Researcher: A tyrosine on a helix of our target, a virion structural protein, sits against the nanobody's CDR3 loop, which also pairs with a target strand.

The target sequence is: MTIPQTALDQWLVDKGIRSAYEVNSGDCENFAMDHQEYIPGSEIIGTDNMLGWDTDYPGHIWLFDGSKHYDSEALEGVVDYLDLPIFKRYINRSSTNDAGNVSL

The starting nanobody is: QVQLQESGGGLVQAGSSLRLACAATGSVSSILIIGWYRQAPGKQRGMVAIINRGGNTYYADSVKGRFTISRDNAKNTVYLQMNSLKPEDTATYYCHALAISRGTTYNQLYPYWGQGTQVTVSS

Co-folded model of the target and the binder:
Amino acid sequence: MTIPQTALDQWLVDKGIRSAYEVNSGDCENFAMDHQEYIPGSEIIGTDNMLGWDTDYPGHIWLFDGSKHYDSEALEGVVDYLDLPIFKRYINRSSTNDAGNVSL
Amino acid sequence: QVQLQESGGGLVQAGSSLRLACAATGSVSSILIIGWYRQAPGKQRGMVAIINRGGNTYYADSVKGRFTISRDNAKNTVYLQMNSLKPEDTATYYCHALAISRGTTYNQLYPYWGQGTQVTVSS
């Protein structure tokens, strides 16, 4: 299952959003809600690390079909949620950390 | 809340086998995905193997055919059987669980990590 690139492209125009990247700066929930139809049986899921406590883990909302995770930057889905580009960018920004706890 | 405790790591020769275990306690019925990640010095943490609630398994390409993930639901324990170990498998291995909690507008995912167990494979 995938989210069509053409669906994303039209949605970006309709919402006045410049890119798939920009969606994940505040429109990720709306993206998930509006594209759930393309991933039948999927759930809208998210993290609660957005509570504003000095945590390095970004808050995000996306689609999960029991096997793969989908957002505006991962239309074909990824098996490992840490491969979603928003989380991968966070991990890469923290790559100078020791001890291997960068993803938390 | 979920707590994860790894065991089974060690120092072995290339070609050897090891079996890691991860015991899960607490709200274990909320676990959607559980599995193993690893991190070598100077590298980012990466997925090794995961098993979902339905029993489907997924593996990193580098371990396919050599590693097998399995679950004992009666013991709430997930195992990683690691065969034909290579020096490249040297890493700290972390048990990881994604738990789900029902919400009003979307379901919340909570990541939990174990403390890690060291696997060292000498040539």
């Amino acid at each position: 299952m995938t989210i069509p690139q053409t669906a994303l492209d039209q949605w970006l125009v309709d919402k006045g959003i410049r890119s798939a990247y920009e969606v994940n700066s505040g429109d990720c929930e709306n993206f998930a809600m509006d594209h759930q139809e393309y991933i039948p049986g999927s759930e809208i899921i998210g993290t609660d690390n957005m509570l504003g406590w000095d945590t390095d883990y970004p808050g995000h909302i996306w689609l999960f079909d029991g096997s793969k995770h989908y957002d505006s930057e991962a239309l074909e889905g990824v098996v490992d949620y840490l491969d979603l580009p928003i989380f991968k960018r966070y991990i890469n920004r923290s790559s100078t950390n020791d001890a291997g706890n960068v993803s938390l | 809340q979920v707590q994860l405790q790894e065991s089974g790591g060690g120092l072995v020769q290339a070609g050897s086998s090891l079996r890691l275990a991860c015991a899960a306690t607490g709200s274990v019925s909320s676990i959607l995905i559980i599995g193993w990640y690893r991190q070598a010095p100077g590298k980012q943490r990466g997925m090794v193997a995961i098993i979902n609630r339905g029993g489907n398994t997924y593996y990193a390409d580098s371990v396919k055919g050599r590693f097998t993930i399995s679950r004992d639901n009666a013991k709430n324990t997930v195992y990683l059987q690691m065969n034909s170990l290579k020096p490249e498998d040297t890493a700290t291995y972390y048990c990881h669980a994604l738990a789900i909690s029902r919400g009003t507008t979307y379901n919340q995912l909570y990541p939990y990590w174990g403390q890690g167990t060291q696997v060292t494979v000498s040539s």

Modeller: That tyrosine is target Y81, numbering each chain sequentially rather than by an antibody scheme. Every structure and binding effect we discuss is a computed prediction, not a laboratory measurement. Each trial alters the working design, meaning the best binder so far, and is compared with it.

Researcher: The first trial is I33→F/Y58→H/L98→F. Binder I33 touches target F64, Y58 meets target S67 and V79, and L98 rests on target Y81. Does binding get worse or better?

Modeller: Worse, the predictions suggest. No reliable bound arrangement emerges, so contacts cannot tell us which substitution is responsible.

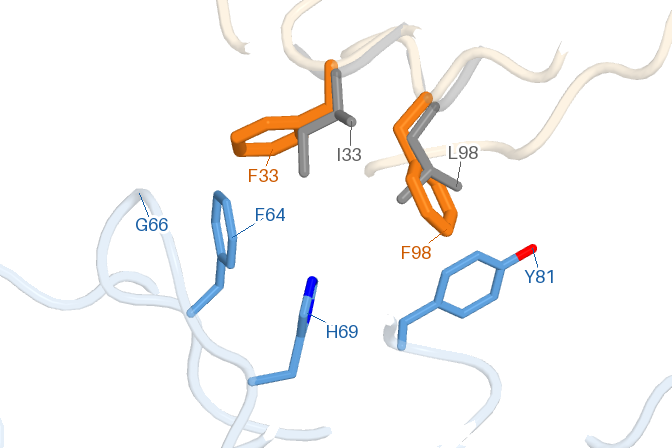
L98→F and I33→F overlaid on the earlier pose near target F64 and Y81, with old side chains gray, new ones orange and target residues blue. Here and below, any dashes link polar atoms that lie close in one sampled model; some don't hold up in repeat predictions, and the text doesn't count them.

Researcher: Does I33→T, replacing the CDR1 isoleucine against target F64, compromise recognition?

Modeller: No, predicted recognition improves, and T33 enters the working design. Threonine only grazes F64, while binder N52 gains a hydrogen bond to target S67 and binder Q108 eases off target D48. A smaller side chain may let the neighboring CDR2 settle better.

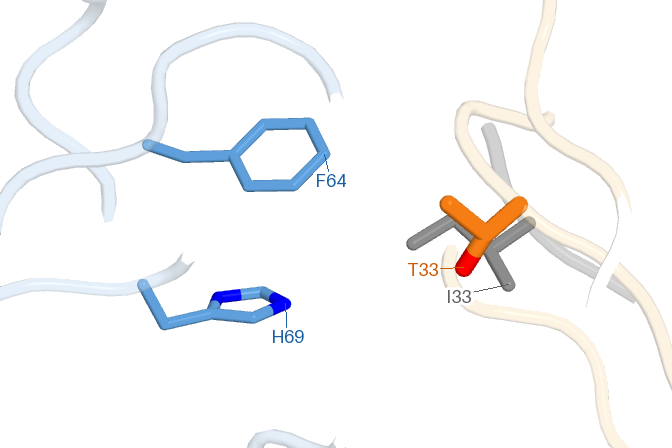
I33→T beside target F64 and H69.

Researcher: In CDR3, N107 hydrogen-bonds to target E43 and pairs its backbone with target I44 and G46. Should I prioritize N107→K?

Modeller: No, predicted binding falls. Lysine keeps the backbone pairing and forms a salt bridge with E43, and binder W113 picks up target V102. These contacts do not explain the loss.

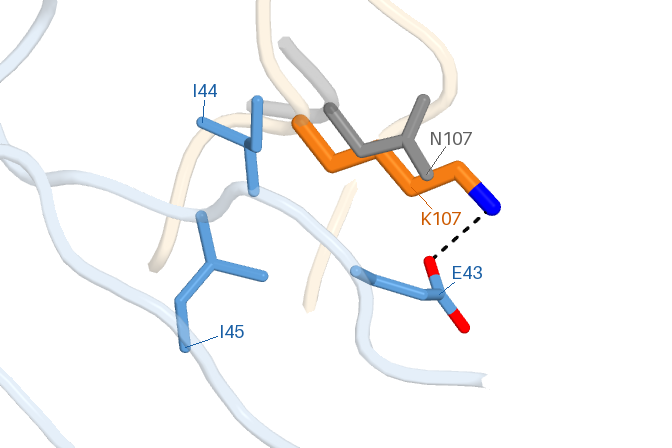
N107→K beside target E43, I44 and I45.

Researcher: Binder L109 lies against target W62, with its backbone hydrogen-bonded to target G46 and T47. With L109→D, does the binder become less sticky?

Modeller: Yes, far less sticky in the prediction, with no dependable pose. A charged carboxylate probably pays heavily for shedding water beside tryptophan, where leucine is comfortable.

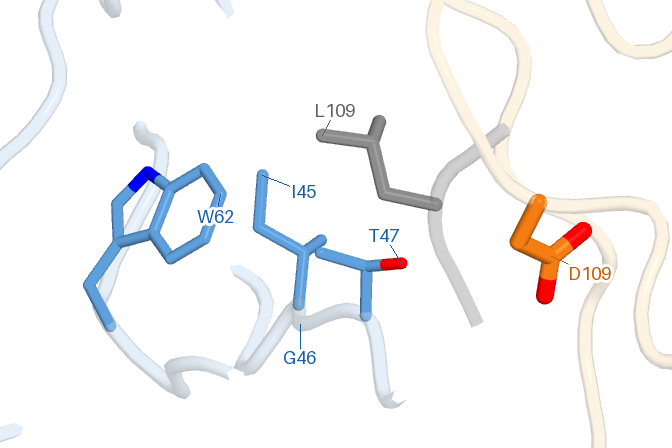
L109→D overlaid on the earlier pose near target G46, T47 and W62.

Researcher: In CDR2, Y58 hydrogen-bonds to target S67 and leans on both it and V79. If Y58→Q goes in, is the complex more or less stable?

Modeller: Less stable, as modelled. Glutamine keeps V79 but loses S67. The binder shifts, bringing its I50 onto target V79 and its M47 off target D80. The tyrosine ring seems suited to spanning S67 and V79.

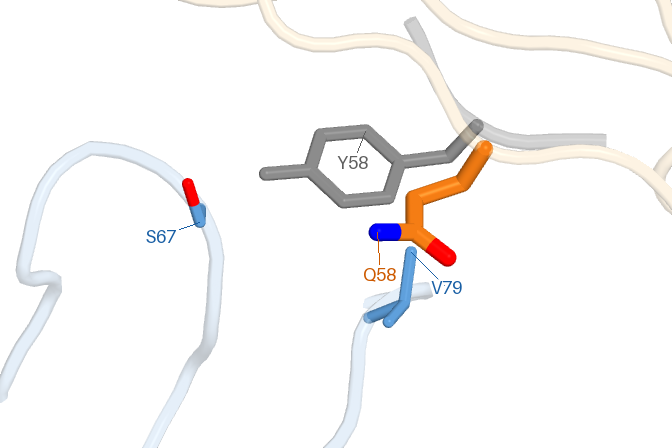
Y58→Q beside target S67 and V79.

Researcher: Binder T33 just brushes target F64. How does the T33→G variant bind compared with the working design?

Modeller: It is predicted to bind more weakly. Glycine makes no lasting target contact, although binder P111 gains one with target L51. Since threonine beats both isoleucine and glycine, a small side chain may fit best, perhaps also steadying the loop.

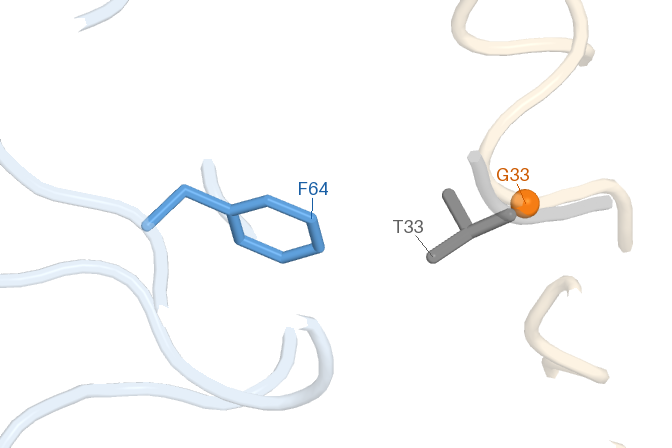
T33→G beside target F64.

Researcher: Consider I31→L/T104→S/N107→K. Binder I31 and T104 have no persistent target contact, while N107 bonds to target E43, I44 and G46. Is binding worse or better?

Modeller: Most likely neither, by the prediction, and the working design stays. L31 and S104 remain unengaged, and K107 keeps the backbone pairing and touches E43 without a salt bridge. Why lysine's earlier penalty disappears is unclear from the contacts.

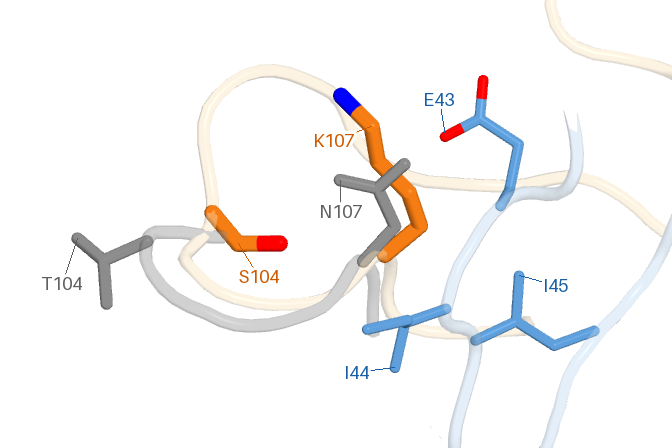
N107→K and T104→S with target E43, I44 and I45.

Researcher: I50 in CDR2 lightly touches target V79 and D80. Does I50→R compromise recognition?

Modeller: Yes, predicted recognition suffers severely, and the binder has no convincing placement. Arginine could in principle pair with D80, but there may be too little room for a long, charged side chain.

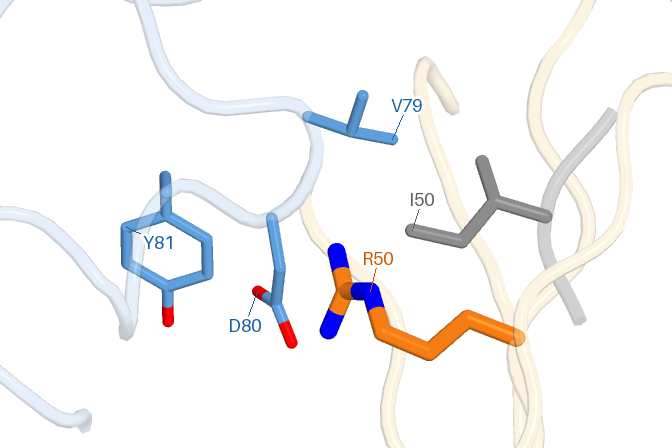
I50→R overlaid on the earlier pose near target V79, D80 and Y81.

Researcher: Should I prioritize Y58→D, replacing the tyrosine that spans target S67 and V79?

Modeller: No, deprioritize it, as computed binding falls. Like glutamine, aspartate retains V79 and loses S67, which again suggests that tyrosine's reach matters.

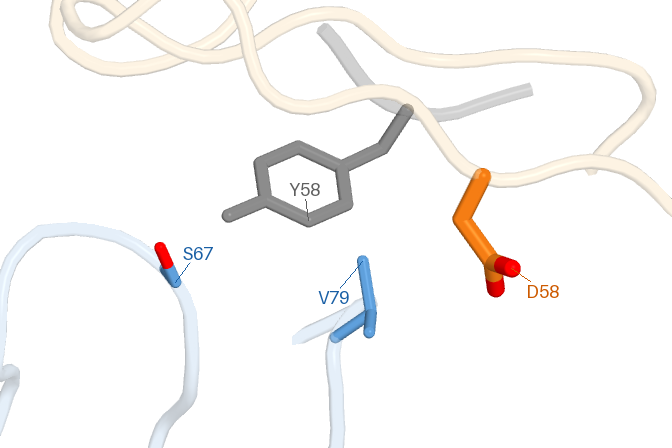
Y58→D beside target S67 and V79.

Researcher: Y106 in CDR3 covers target strand residues I44, I45, G46 and I61. Does Y106→R make the binder less sticky?

Modeller: Yes, it is expected to be less sticky. Arginine forms a salt bridge with target E29 and keeps I44 and I61, but gives up I45 and G46. The charge pair apparently cannot replace a flat ring on this nonpolar surface.

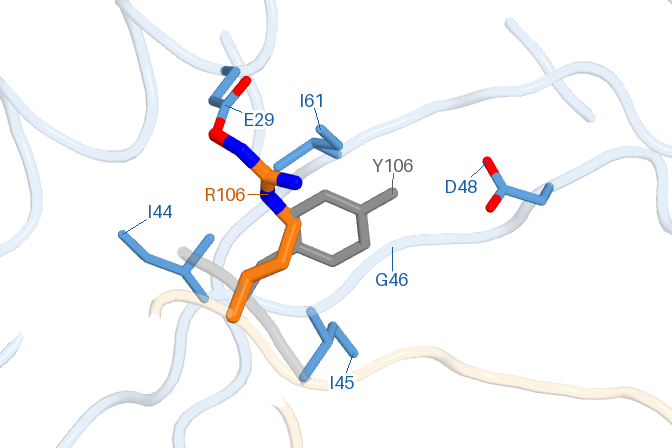
Y106→R among target E29, I44, I45, G46 and I61.

Researcher: L98→I/Y106→N/L109→N changes the CDR3 residues on target Y81, the I44 patch and W62, respectively. Would the complex be more or less stable?

Modeller: Much less stable in the model, with no trustworthy pose. Putting small polar groups on hydrophobic surfaces is a plausible cause, though the substitutions cannot be separated.

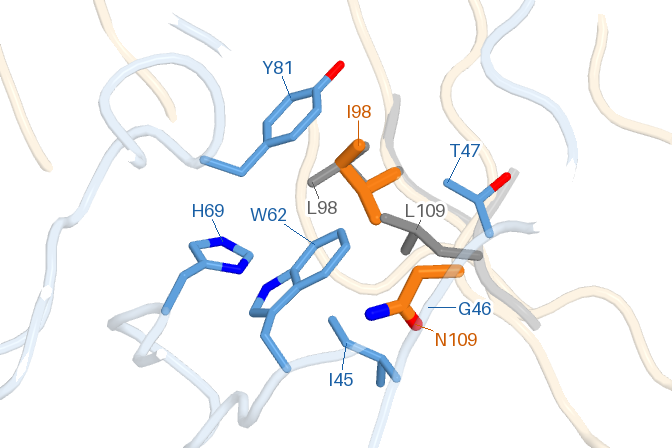
L109→N and L98→I overlaid on the earlier pose near target W62 and Y81.

Researcher: Take H96→Y/Q108→N/L109→Q. Binder H96 contacts and hydrogen-bonds to target Y81, Q108 skims target G46 through D48, and L109 meets target W62. Describe how this variant binds.

Modeller: Far more weakly than the working design, by the prediction, and its placement is unresolved. Crowding at Y81 or polarity beside W62 could contribute, but neither is isolated.

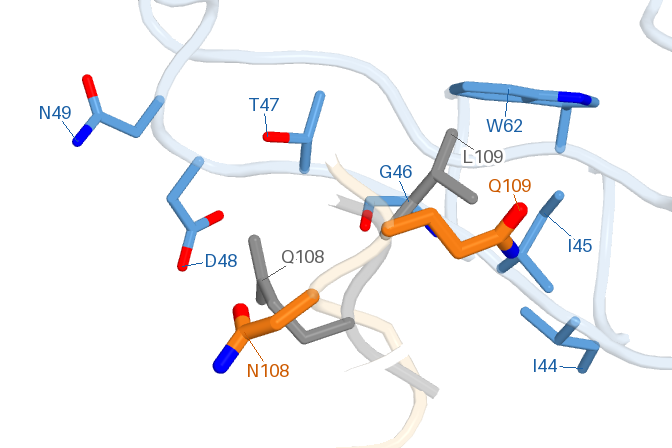
L109→Q and Q108→N overlaid on the earlier pose near target G46, T47, D48 and W62.

Researcher: Binder N52 hydrogen-bonds to target S67 and the G66 backbone, N56 grazes that serine, and H96 holds target Y81. Is binding worse or better with N52→L/N56→H/H96→L?

Modeller: Much worse, as computed, with no clear bound arrangement. Leucine side chains cannot make those hydrogen bonds, which may explain the loss, although no single substitution can be blamed.

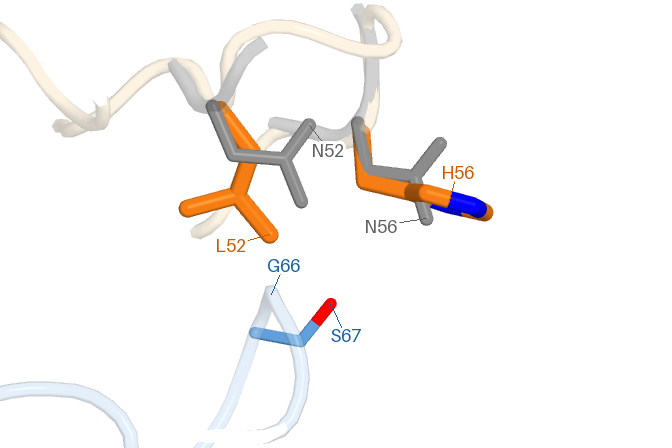
N52→L and N56→H overlaid on the earlier pose near target G66 and S67.

Researcher: Does Y106→L, replacing the ring over target I44, I45, G46 and I61, compromise recognition?

Modeller: Yes, modelled recognition declines. Leucine keeps the isoleucines but misses G46, while binder Y110 gains contact with target W53. Arginine misses G46 too, so the ring's broad shape probably matters beyond its hydrophobicity.

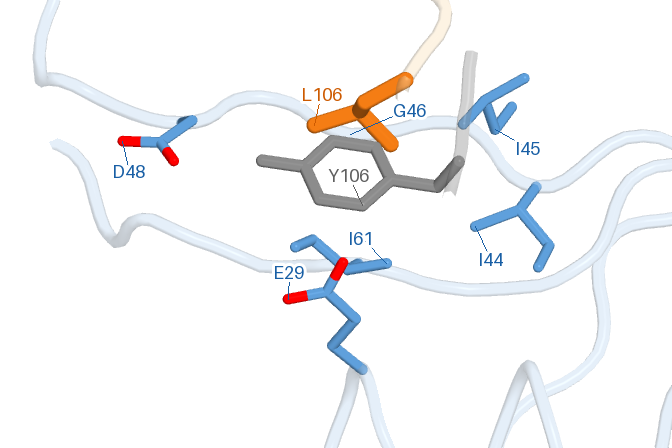
Y106→L among target I44, I45, G46 and I61.

Researcher: Binder L98 rests on target Y81. Should L98→K be a priority when choosing binders to make?

Modeller: No, predicted binding falls sharply, and no credible pose remains. Lysine likely brings an unpartnered charge into a spot that favors nonpolar contact with the ring.

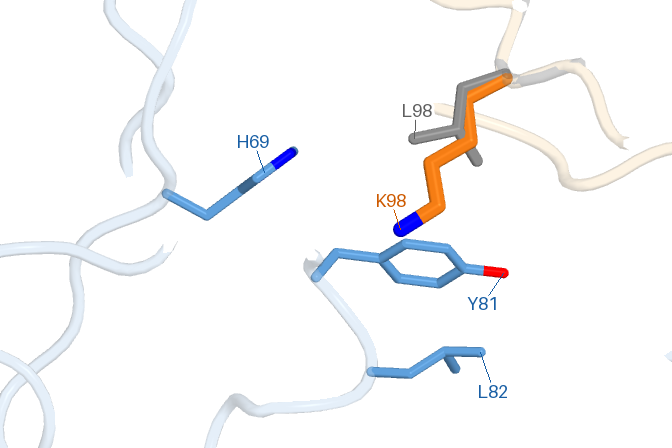
L98→K overlaid on the earlier pose near target H69, Y81 and L82.

Researcher: P111 in CDR3 makes glancing contact with target Y81. With P111→V, does the binder become less sticky?

Modeller: No, it is predicted to become much stickier, and V111 joins T33 in the working design. Valine lightly touches target L51 as well as Y81. That hardly accounts for so large a gain, so release from proline's backbone constraint may also help.

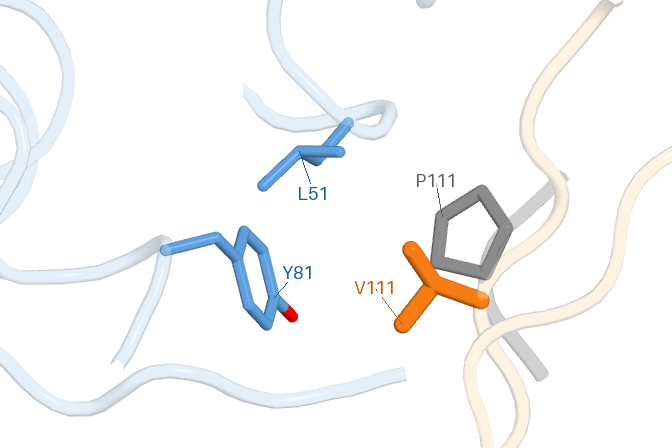
P111→V beside target L51 and Y81.

Researcher: Binder L32 sits on target F64, Y58 spans target S67 and V79, and I100 brushes target E43 and I45. Would L32→K/Y58→M/I100→R make the complex more or less stable?

Modeller: Far less stable, as modelled, without a reliable pose. New charges near hydrophobic residues and the loss of tyrosine's hydrogen bond are all possible causes.

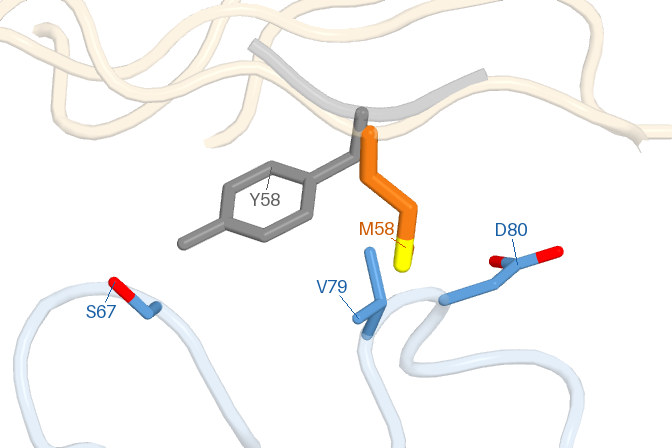
Y58→M overlaid on the earlier pose near target S67, V79 and D80.

Researcher: With V111 in place, binder N107 still bonds to target E43, I44 and G46. How does N107→K compare with this working design?

Modeller: It is predicted to bind far more weakly, despite intact backbone pairing and a salt bridge to E43. The contacts again offer no explanation. Lysine's cost seems to depend on the surrounding sequence, but none of these lysine variants comes out ahead.

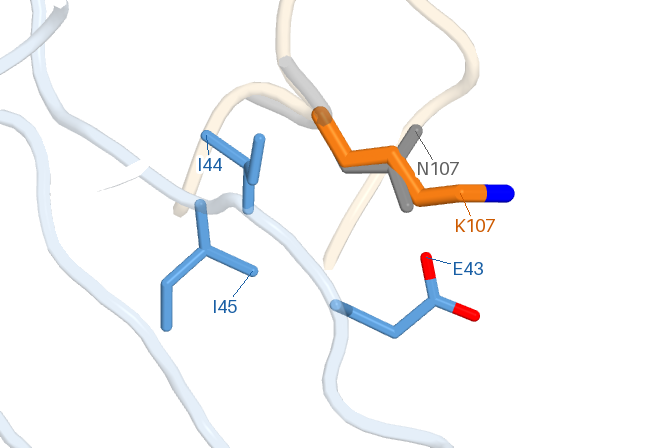
N107→K beside target E43, I44 and I45.

Researcher: In CDR1, V28 and S30 make no sustained target contact, while L32 lies on target F64. Does binding get worse or better with V28→I/S30→D/L32→A?

Modeller: Better, the predictions suggest, and all three are kept. I28 and D30 stay unengaged, A32 still meets F64, and binder I100 now settles against target E43, I45 and F64. Alanine may make room for I100, but its contribution is not isolated.

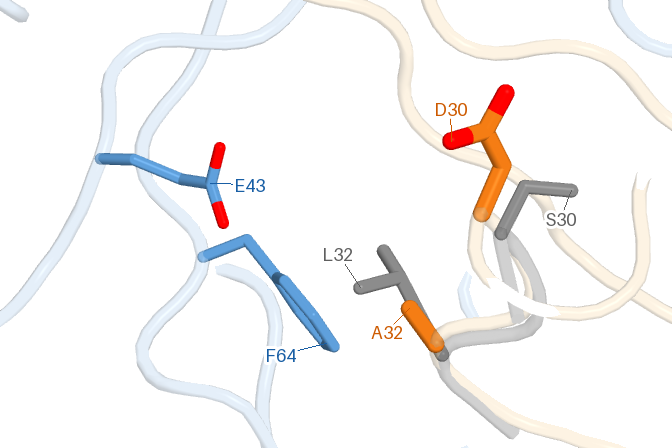
L32→A and S30→D with target E43 and F64.

Researcher: Which design is best overall?

Modeller: The one carrying V28→I/S30→D/L32→A/I33→T/P111→V. It is predicted to bind far better than the starting nanobody, with a confidently modelled interface.

Its sequence is: QVQLQESGGGLVQAGSSLRLACAATGSISDIATIGWYRQAPGKQRGMVAIINRGGNTYYADSVKGRFTISRDNAKNTVYLQMNSLKPEDTATYYCHALAISRGTTYNQLYVYWGQGTQVTVSS

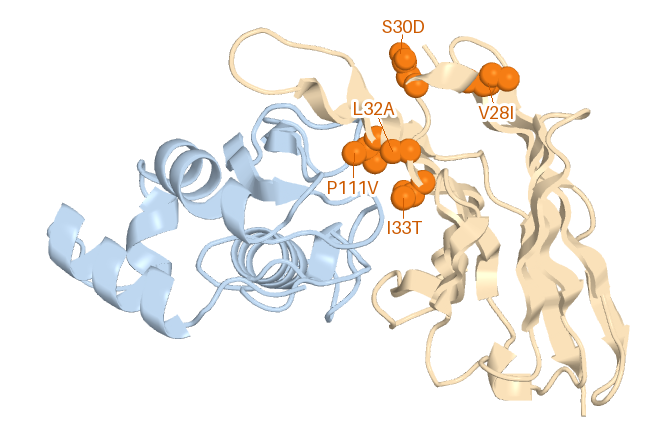
The final complex, with the target pale blue, the binder pale orange and side chains that differ from the start as orange spheres.

Researcher: What does this target want from a binder?

Modeller: The predictions favor a CDR3 whose backbone pairs with target I44 and G46 through binder N107 and L109. Around that pairing, they favor aromatic Y106 over the target strand, nonpolar L109 against target W62, and H96, L98 and V111 around target Y81, with valine much preferred to proline.

In CDR2, the favored design has N52 and Y58 hydrogen-bonding to target S67, with the tyrosine also reaching target V79. Near target F64 it has small CDR1 side chains, threonine at 33 and, less certainly, alanine at 32. Framework Y37 and M47 meet target D80, though no trial tests them.

The predictions argue most strongly against arginine at binder position 50, lysine at 98 and aspartate at 109, each a charge replacing a hydrophobic side chain. They also disfavor glycine at 33, losing the tyrosine at 58 or 106, and trading the existing fit at 106 or 107 for a salt bridge.